# Minibinder substitutions against an NC10 exonuclease

A helix-borne tryptophan is the most distinctive residue of this site, where acidic and small nonpolar side chains keep it company. The target is an exonuclease from candidate division NC10, possibly just one domain of it, and the binder is a helical minibinder of 68 residues. All structures and outcomes here are computed, and no experiment backs them.

Target sequence: MKAYLDIETSFDGAITVVGLYAADRGLIQLVGTKISDVTVWQALEGVDTVCTYNGSRFDLPVIRRRLGLDLRATLQSHDLMYTCWRHRLFGGLKRVEEQLSIPRRSKGVDGIEAMRLWSRYEDGGDEEALQVLLTYNGEDVLNLPVLEARLVELESTYARRD

Starting binder: MEALIAKLGRKARGNPLARRVYEKMRRSGNAEFLRLATRVHLHEGLISESDAERLLAYAEREARRERQ

Structure prediction before any mutation:
């Protein structure tokens, strides 16, 4: 079974949100102190493949460093960024979404703003900032299966031309 | 150390999460699954901190061997 995963980090490099989606359980978001190697493993129960965008360079190494959880030792990793590169789709997830006409509702939030939202929540108790961050993370996670389907579609179109 | 690893199996009875990760560990022989099984058992209160420390140290040594 496949899960789609995206993390958020603070300015200090701590993991602030672990978002994941799988067809049998929906979107799960672990926040702040609820994040541990045990809770991430529990959320991935029954998963054999984890799918990310740039997770082989970012999400998986960060999870290993911060939580001690080596997902590459226990799961298969499928990084859509390299698939995108093979199809000449560059510039990060948001840019690739634009190139493929994948809609995105949470505009104006990037990684830096995500870290600022966490700081407002952590330092000042701003619950609305947390909800914005969770919406952003949730959209990043839920767009991954859409991106994967578009990449499969592209491969099928090119194979028919040859 | 085999006795301590076997204890994980006995202590996992009646705990589905501990049982599933223990079974993955036995099937694979993978040091990371041994580490995870130990962490889950400790989190669920199934083993002592002392037993967990011994198991984690062993898992770390086995992980280093696997990288050779």

The tryptophan is the target's W41. It lies in the helical part of the site with D37, V38, Q42, R64, A73 and T74, while E45 and G68 through D70 lie in loops. The binder faces them mainly with helices 2 and 3. A script chooses the substitutions and applies them to the current lead, initially the starting binder.

## Trial 1: N15->D + P16->A + N30->I

With N15->D + P16->A + N30->I, the binder is predicted to hold the target far less firmly. No reliable pose emerges. Binder N15 and P16, at the start of helix 2, have no stable target contact, whereas loop residue N30 hydrogen-bonds to the backbone of target A73. Isoleucine's side chain cannot make that bond, but the three changes cannot be separated here. The starting binder remains the current lead.

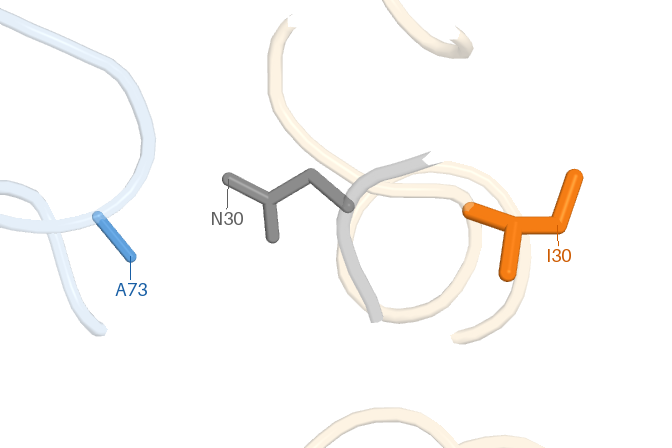
N30->I near target A73, laid onto the earlier pose, with the old side chain gray, the new one orange and target residues blue. Only one of the repeated predictions is pictured each time, with dashes for its possible hydrogen bonds; the description keeps to bonds found in a majority of the models.

## Trial 2: R20->N + F33->S + R35->V

The short version for R20->N + F33->S + R35->V: likely much worse binding. The variant's placement is uncertain. In the current lead, R20 on helix 2 forms a salt bridge with target E45. On helix 3, F33 lies against target W41 and T74, and R35 pairs with target D37 while hydrogen-bonding to the G68 backbone. Removing both charges and the aromatic ring plausibly strips away too much, and the set is dropped.

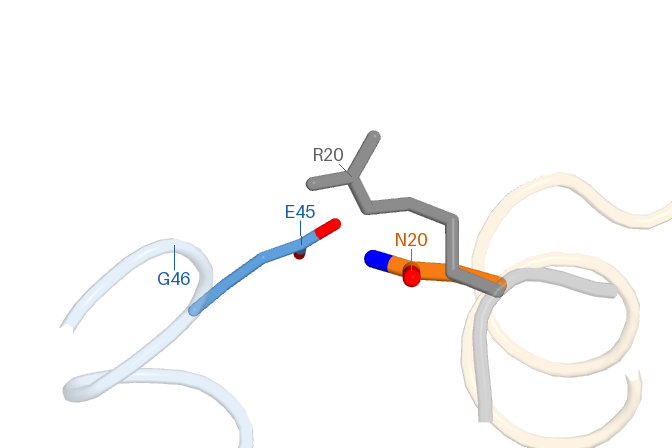
R20->N with target E45 and G46, overlaid on the earlier pose.

## Trial 3: V40->A + H43->L

Relative to the current lead, V40->A + H43->L seems to disfavor complex formation in the prediction. Both positions are on helix 3, where V40 grazes target V38 and H43 rests against it. Alanine and leucine are reasonable neighbors for a valine, yet no trustworthy pose results, and the old contacts do not say why. The pair is set aside.

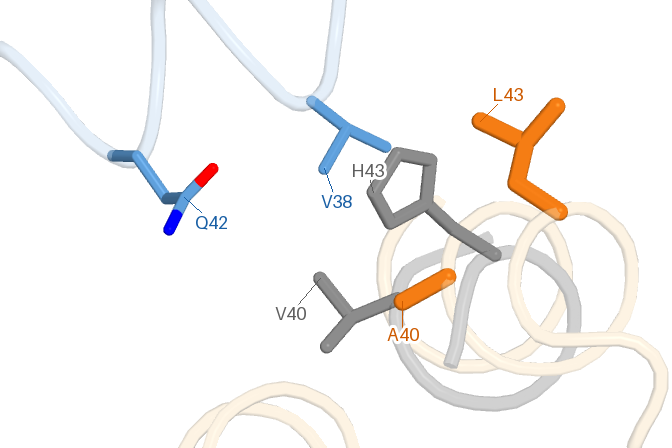
H43->L and V40->A beside target V38 and Q42.

## Trial 4: L17->I + E44->K + R67->H

With L17->I + E44->K + R67->H, the modelled hold on the target is much weaker. Binder L17 on helix 2 touches target Q42, which E44 on helix 3 only brushes. R67 on helix 4 sits near the like-charged target R64. Histidine should ease that repulsion, but any benefit may be outweighed by the altered branching at 17 or the charge reversal at 44. The pose is unresolved and the current lead stands.

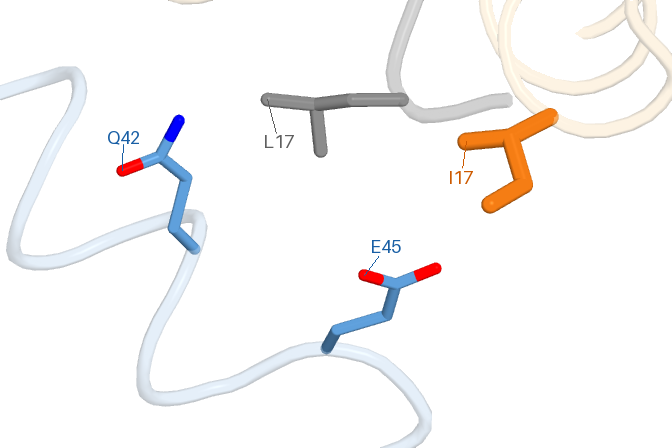
L17->I near target Q42 and E45, placed on the earlier pose.

## Trial 5: E32->Q + F33->Y

The short version for E32->Q + F33->Y: a large predicted loss of binding. Binder E32 on helix 3 hydrogen-bonds to the backbone of target D70 and lies against D70, A73 and T74. Glutamine keeps its shape without its charge, while tyrosine adds a hydroxyl to the ring that meets target W41 and T74. The variant cannot be placed reliably, suggesting that this patch is sensitive even to conservative changes. Neither is kept.

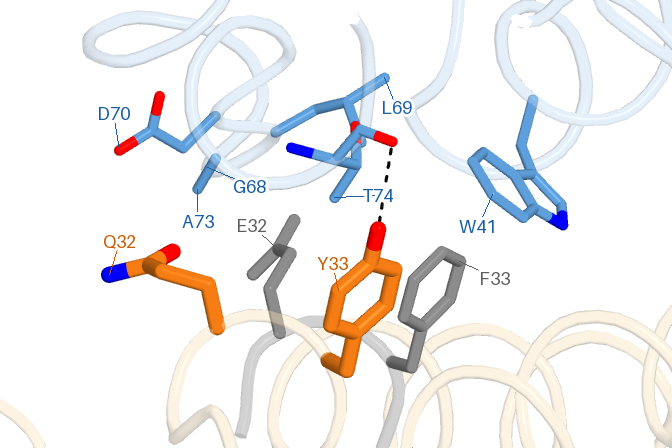
E32->Q and F33->Y with target W41, G68, L69, D70, A73 and T74.

## Trial 6: R20->L + R35->K + R67->I

Against the current lead, R20->L + R35->K + R67->I is predicted to strongly disfavor complex formation. Leucine cannot form a salt bridge with target E45. Lysine keeps the charge at 35, but may not span target D37 and the G68 backbone as arginine's broad guanidinium group does. Removing the like charge near target R64 does not rescue the set, which yields no dependable pose and is dropped.

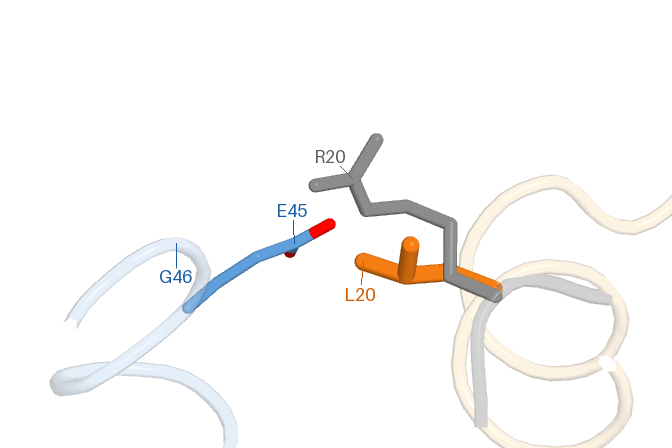
R20->L beside target E45 and G46, superimposed on the earlier pose.

## Trial 7: R19->Q + S28->T + H43->L

With R19->Q + S28->T + H43->L, the binder is predicted to hold the target far more firmly. Positions 19 and 28 on helix 2 make no lasting target contact before or after, and L43 touches target V38 more lightly than histidine did. Elsewhere, binder L17 and V21 now meet target W41 as K24 leaves it, and binder L36 reaches target D37.

The gain may come from this reseating around the tryptophan. H43->L also appears in the unfavorable trial 3, so its effect may depend on its partners. All three carry forward in the new current lead.

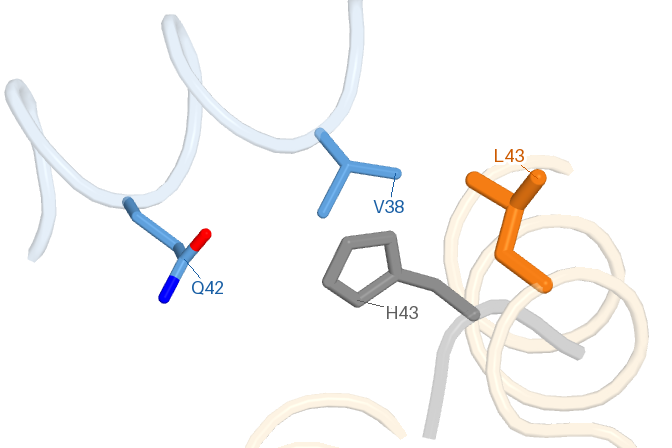
H43->L next to target V38 and Q42.

## Trial 8: T38->V + V40->A + H41->A

The short version for T38->V + V40->A + H41->A: likely better binding. On the binder's helix 3, positions 38 and 41 have no persistent target contact in either form, and A40 preserves the contact that V40 now makes with the target's V38. Binder L17 and V21 lose their close contact with target W41, so the contacts do not explain the gain. Alanine's preference for helices may help stabilize the binder. This variant becomes the current lead.

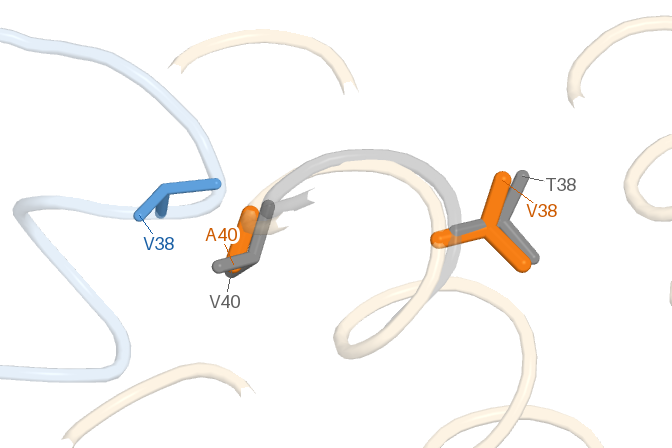
Binder substitutions V40->A and T38->V with the target's V38.

## Trial 9: L17->S + E32->Q + R39->K

Relative to the current lead, L17->S + E32->Q + R39->K seems to sharply disfavor the modelled complex. Binder S17 trades leucine's packing for hydrogen bonds to target Q42 and E45, and K39 on helix 3 keeps arginine's salt bridge to target D37. Q32 retains the bond to the target's D70 backbone but loses A73 and T74.

Binder N30 and L36 also let go of target A73 and L69, respectively, while binder K24 gains target W41 and L36 gains target V38. The new contacts apparently fail to compensate for the looser fit from L69 to T74. The set is dropped.

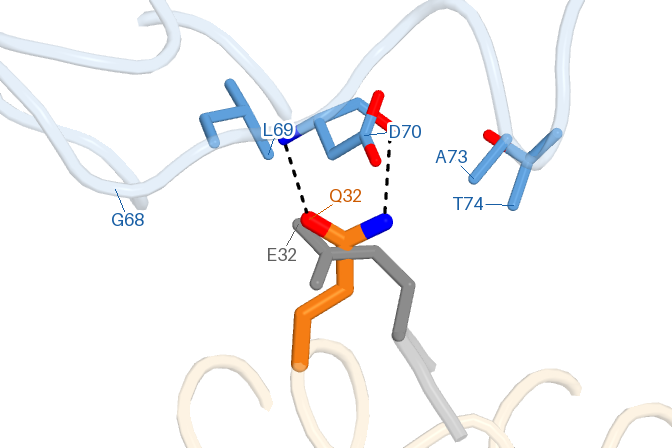
E32->Q with target G68, L69, D70, A73 and T74.

## Trial 10: E32->L

With E32->L, the binder is expected to hold the target less firmly. Leucine touches target L69 but gives up the D70 backbone bond and the contacts with D70, A73 and T74. Binder K24, N30 and L36 shift just as in trial 9. Since both trials replace E32, glutamate probably helps seat this side of the interface in a way neither glutamine nor leucine matches. E32 stays.

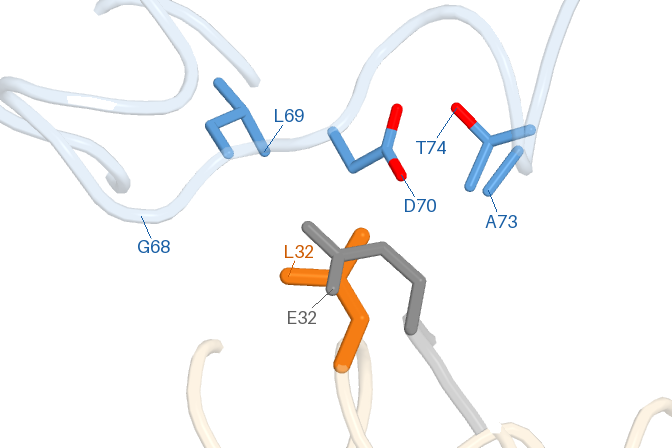
E32->L among target G68, L69, D70, A73 and T74.

## Trial 11: R39->Y

The short version for R39->Y: likely far worse binding. In the current lead, R39 both leans on target D37 and forms a salt bridge with it. Tyrosine is neutral and less flexible, and this change alone leaves the pose in doubt. Lysine kept the bridge in trial 9, so lost charge is a plausible cause, though the ring's bulk could also matter. R39 stays.

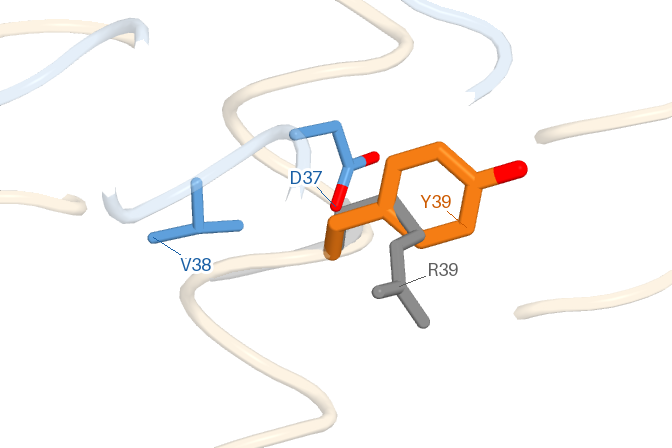
R39->Y near target D37 and V38, laid onto the earlier pose.

## Trial 12: L17->S + N30->F + F33->Y

Compared with the current lead, L17->S + N30->F + F33->Y is computed to disfavor complex formation heavily. Serine shrinks the side chain facing target Q42, phenylalanine replaces the hydrogen-bonding group at target A73 with a large ring, and tyrosine again brings a hydroxyl toward target W41 and T74. With no credible pose, the loss cannot be assigned to any one of them. The current lead stands.

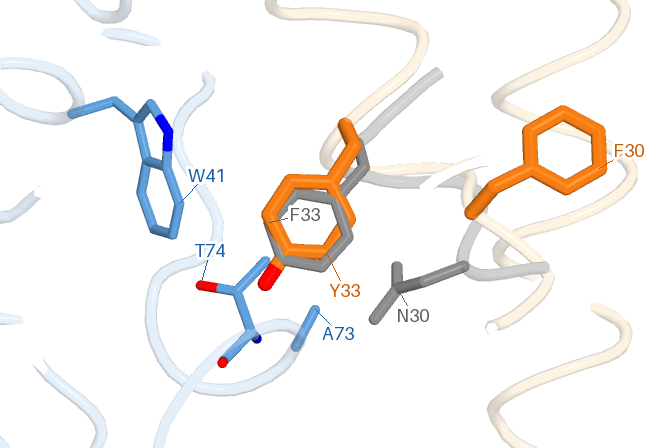
F33->Y and N30->F with target W41, A73 and T74, overlaid on the earlier pose.

## Trial 13: F33->W + R39->K

With F33->W + R39->K, the predicted hold on the target is far weaker. The variant finds no well-defined placement. Lysine can reach target D37, as trial 9 shows, so suspicion leans toward tryptophan being too bulky beside target W41 and T74. Neither substitution is tested alone, however, and neither is kept.

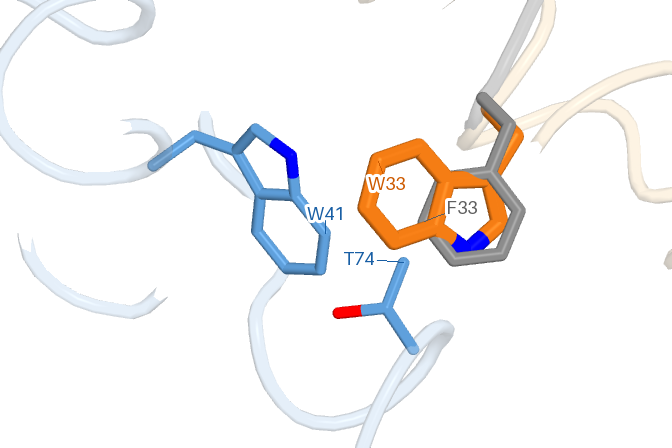
F33->W beside target W41 and T74, placed on the earlier pose.

## Trial 14: N30->H + R35->E

The short version for N30->H + R35->E: much poorer binding is expected. Glutamate at 35 would face the negative charge of target D37 and cannot donate arginine's hydrogen bond to the G68 backbone. That is a likely reason for the unreliable pose, although histidine may also disturb the binder's contact with target A73. The pair is dropped.

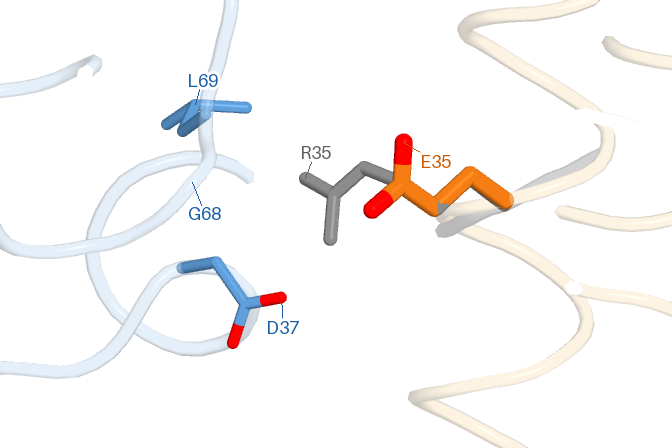
R35->E near target D37, G68 and L69, superimposed on the earlier pose.

## Trial 15: V21->T

Relative to the current lead, V21->T seems to favor complex formation in the prediction. Binder V21 on helix 2 only skims target W41, whereas the similarly sized threonine hydrogen-bonds to it. Binder L17 regains its contact with W41, and R39 loses its close packing against target D37 but keeps the salt bridge. The hydroxyl probably helps by satisfying a polar group on the tryptophan without adding bulk. T21 joins the current lead.

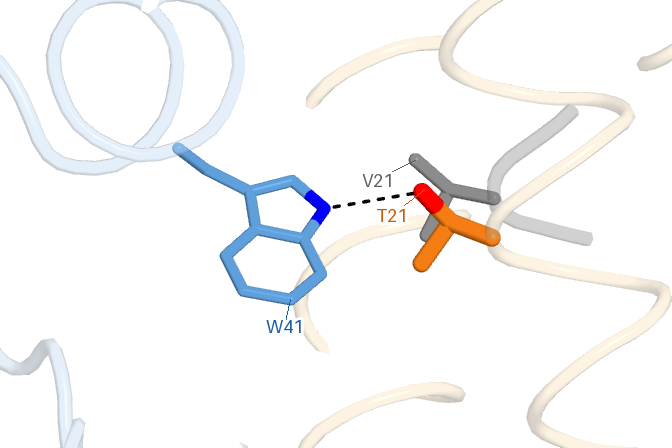
V21->T next to target W41.

## Trial 16: M25->Y + N30->I

With M25->Y + N30->I, the binder is predicted to hold the target more firmly. Position 25 on helix 2 has no regular target contact as either residue. I30 replaces asparagine's backbone hydrogen bond with nonpolar contact against target A73, a natural match for alanine's methyl group. The credit cannot be divided, but that bond appears dispensable here, and the loss in trial 1 may reflect the accompanying substitutions or the earlier background. Both changes carry forward.

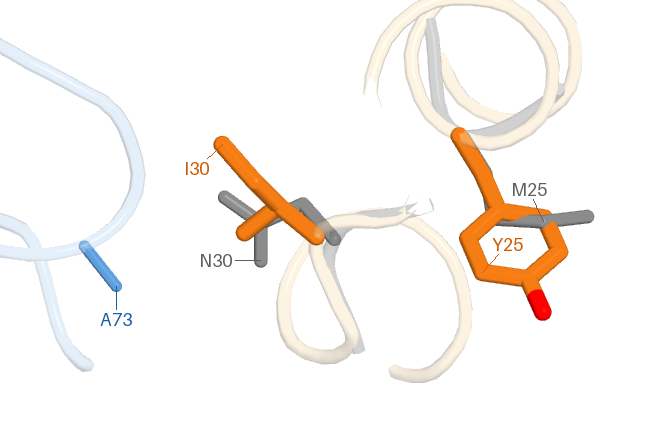
N30->I and M25->Y, with target A73 drawn.

## What this target wants from a binder

The trial 16 variant is the best design overall, with a confidently modelled interface and far better predicted binding than the start. It combines R19->Q + V21->T + M25->Y + S28->T + N30->I + T38->V + V40->A + H41->A + H43->L.

Final binder: MEALIAKLGRKARGNPLAQRTYEKYRRTGIAEFLRLAVRAALLEGLISESDAERLLAYAEREARRERQ

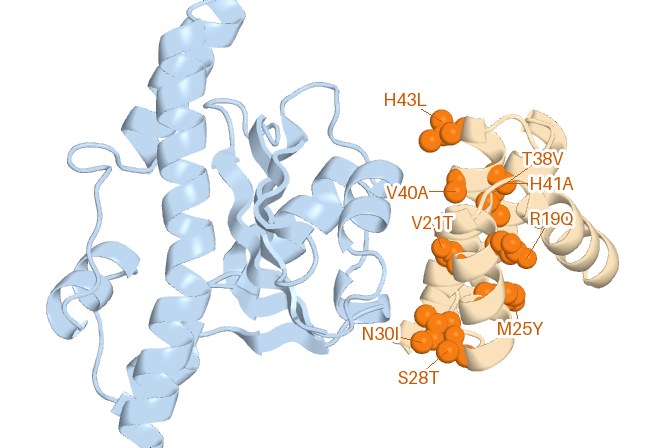
The final complex, with the target pale blue, the binder pale orange and side chains that differ from the start as orange spheres.

The predictions favor surrounding target W41 with nonpolar side chains at binder L17, F33 and L36, plus a small hydrogen-bonding one at T21. They favor positive charge opposite the target's acids, with binder R20 facing E45 and binder R35 and R39 facing D37. Glutamate suits binder position 32, where it engages the target's D70 backbone, A73 and T74. Nonpolar I30 and L43 fit against target A73 and V38, though neither is tested alone.

The clearest changes to avoid are leucine at 32 and tyrosine at 39. Every variant that replaces binder L17, R20, F33 or R35 also fares much worse in the predictions, always alongside other substitutions. Binder R67 remains near target R64, and these trials do not establish whether relieving that like-charge pairing would help.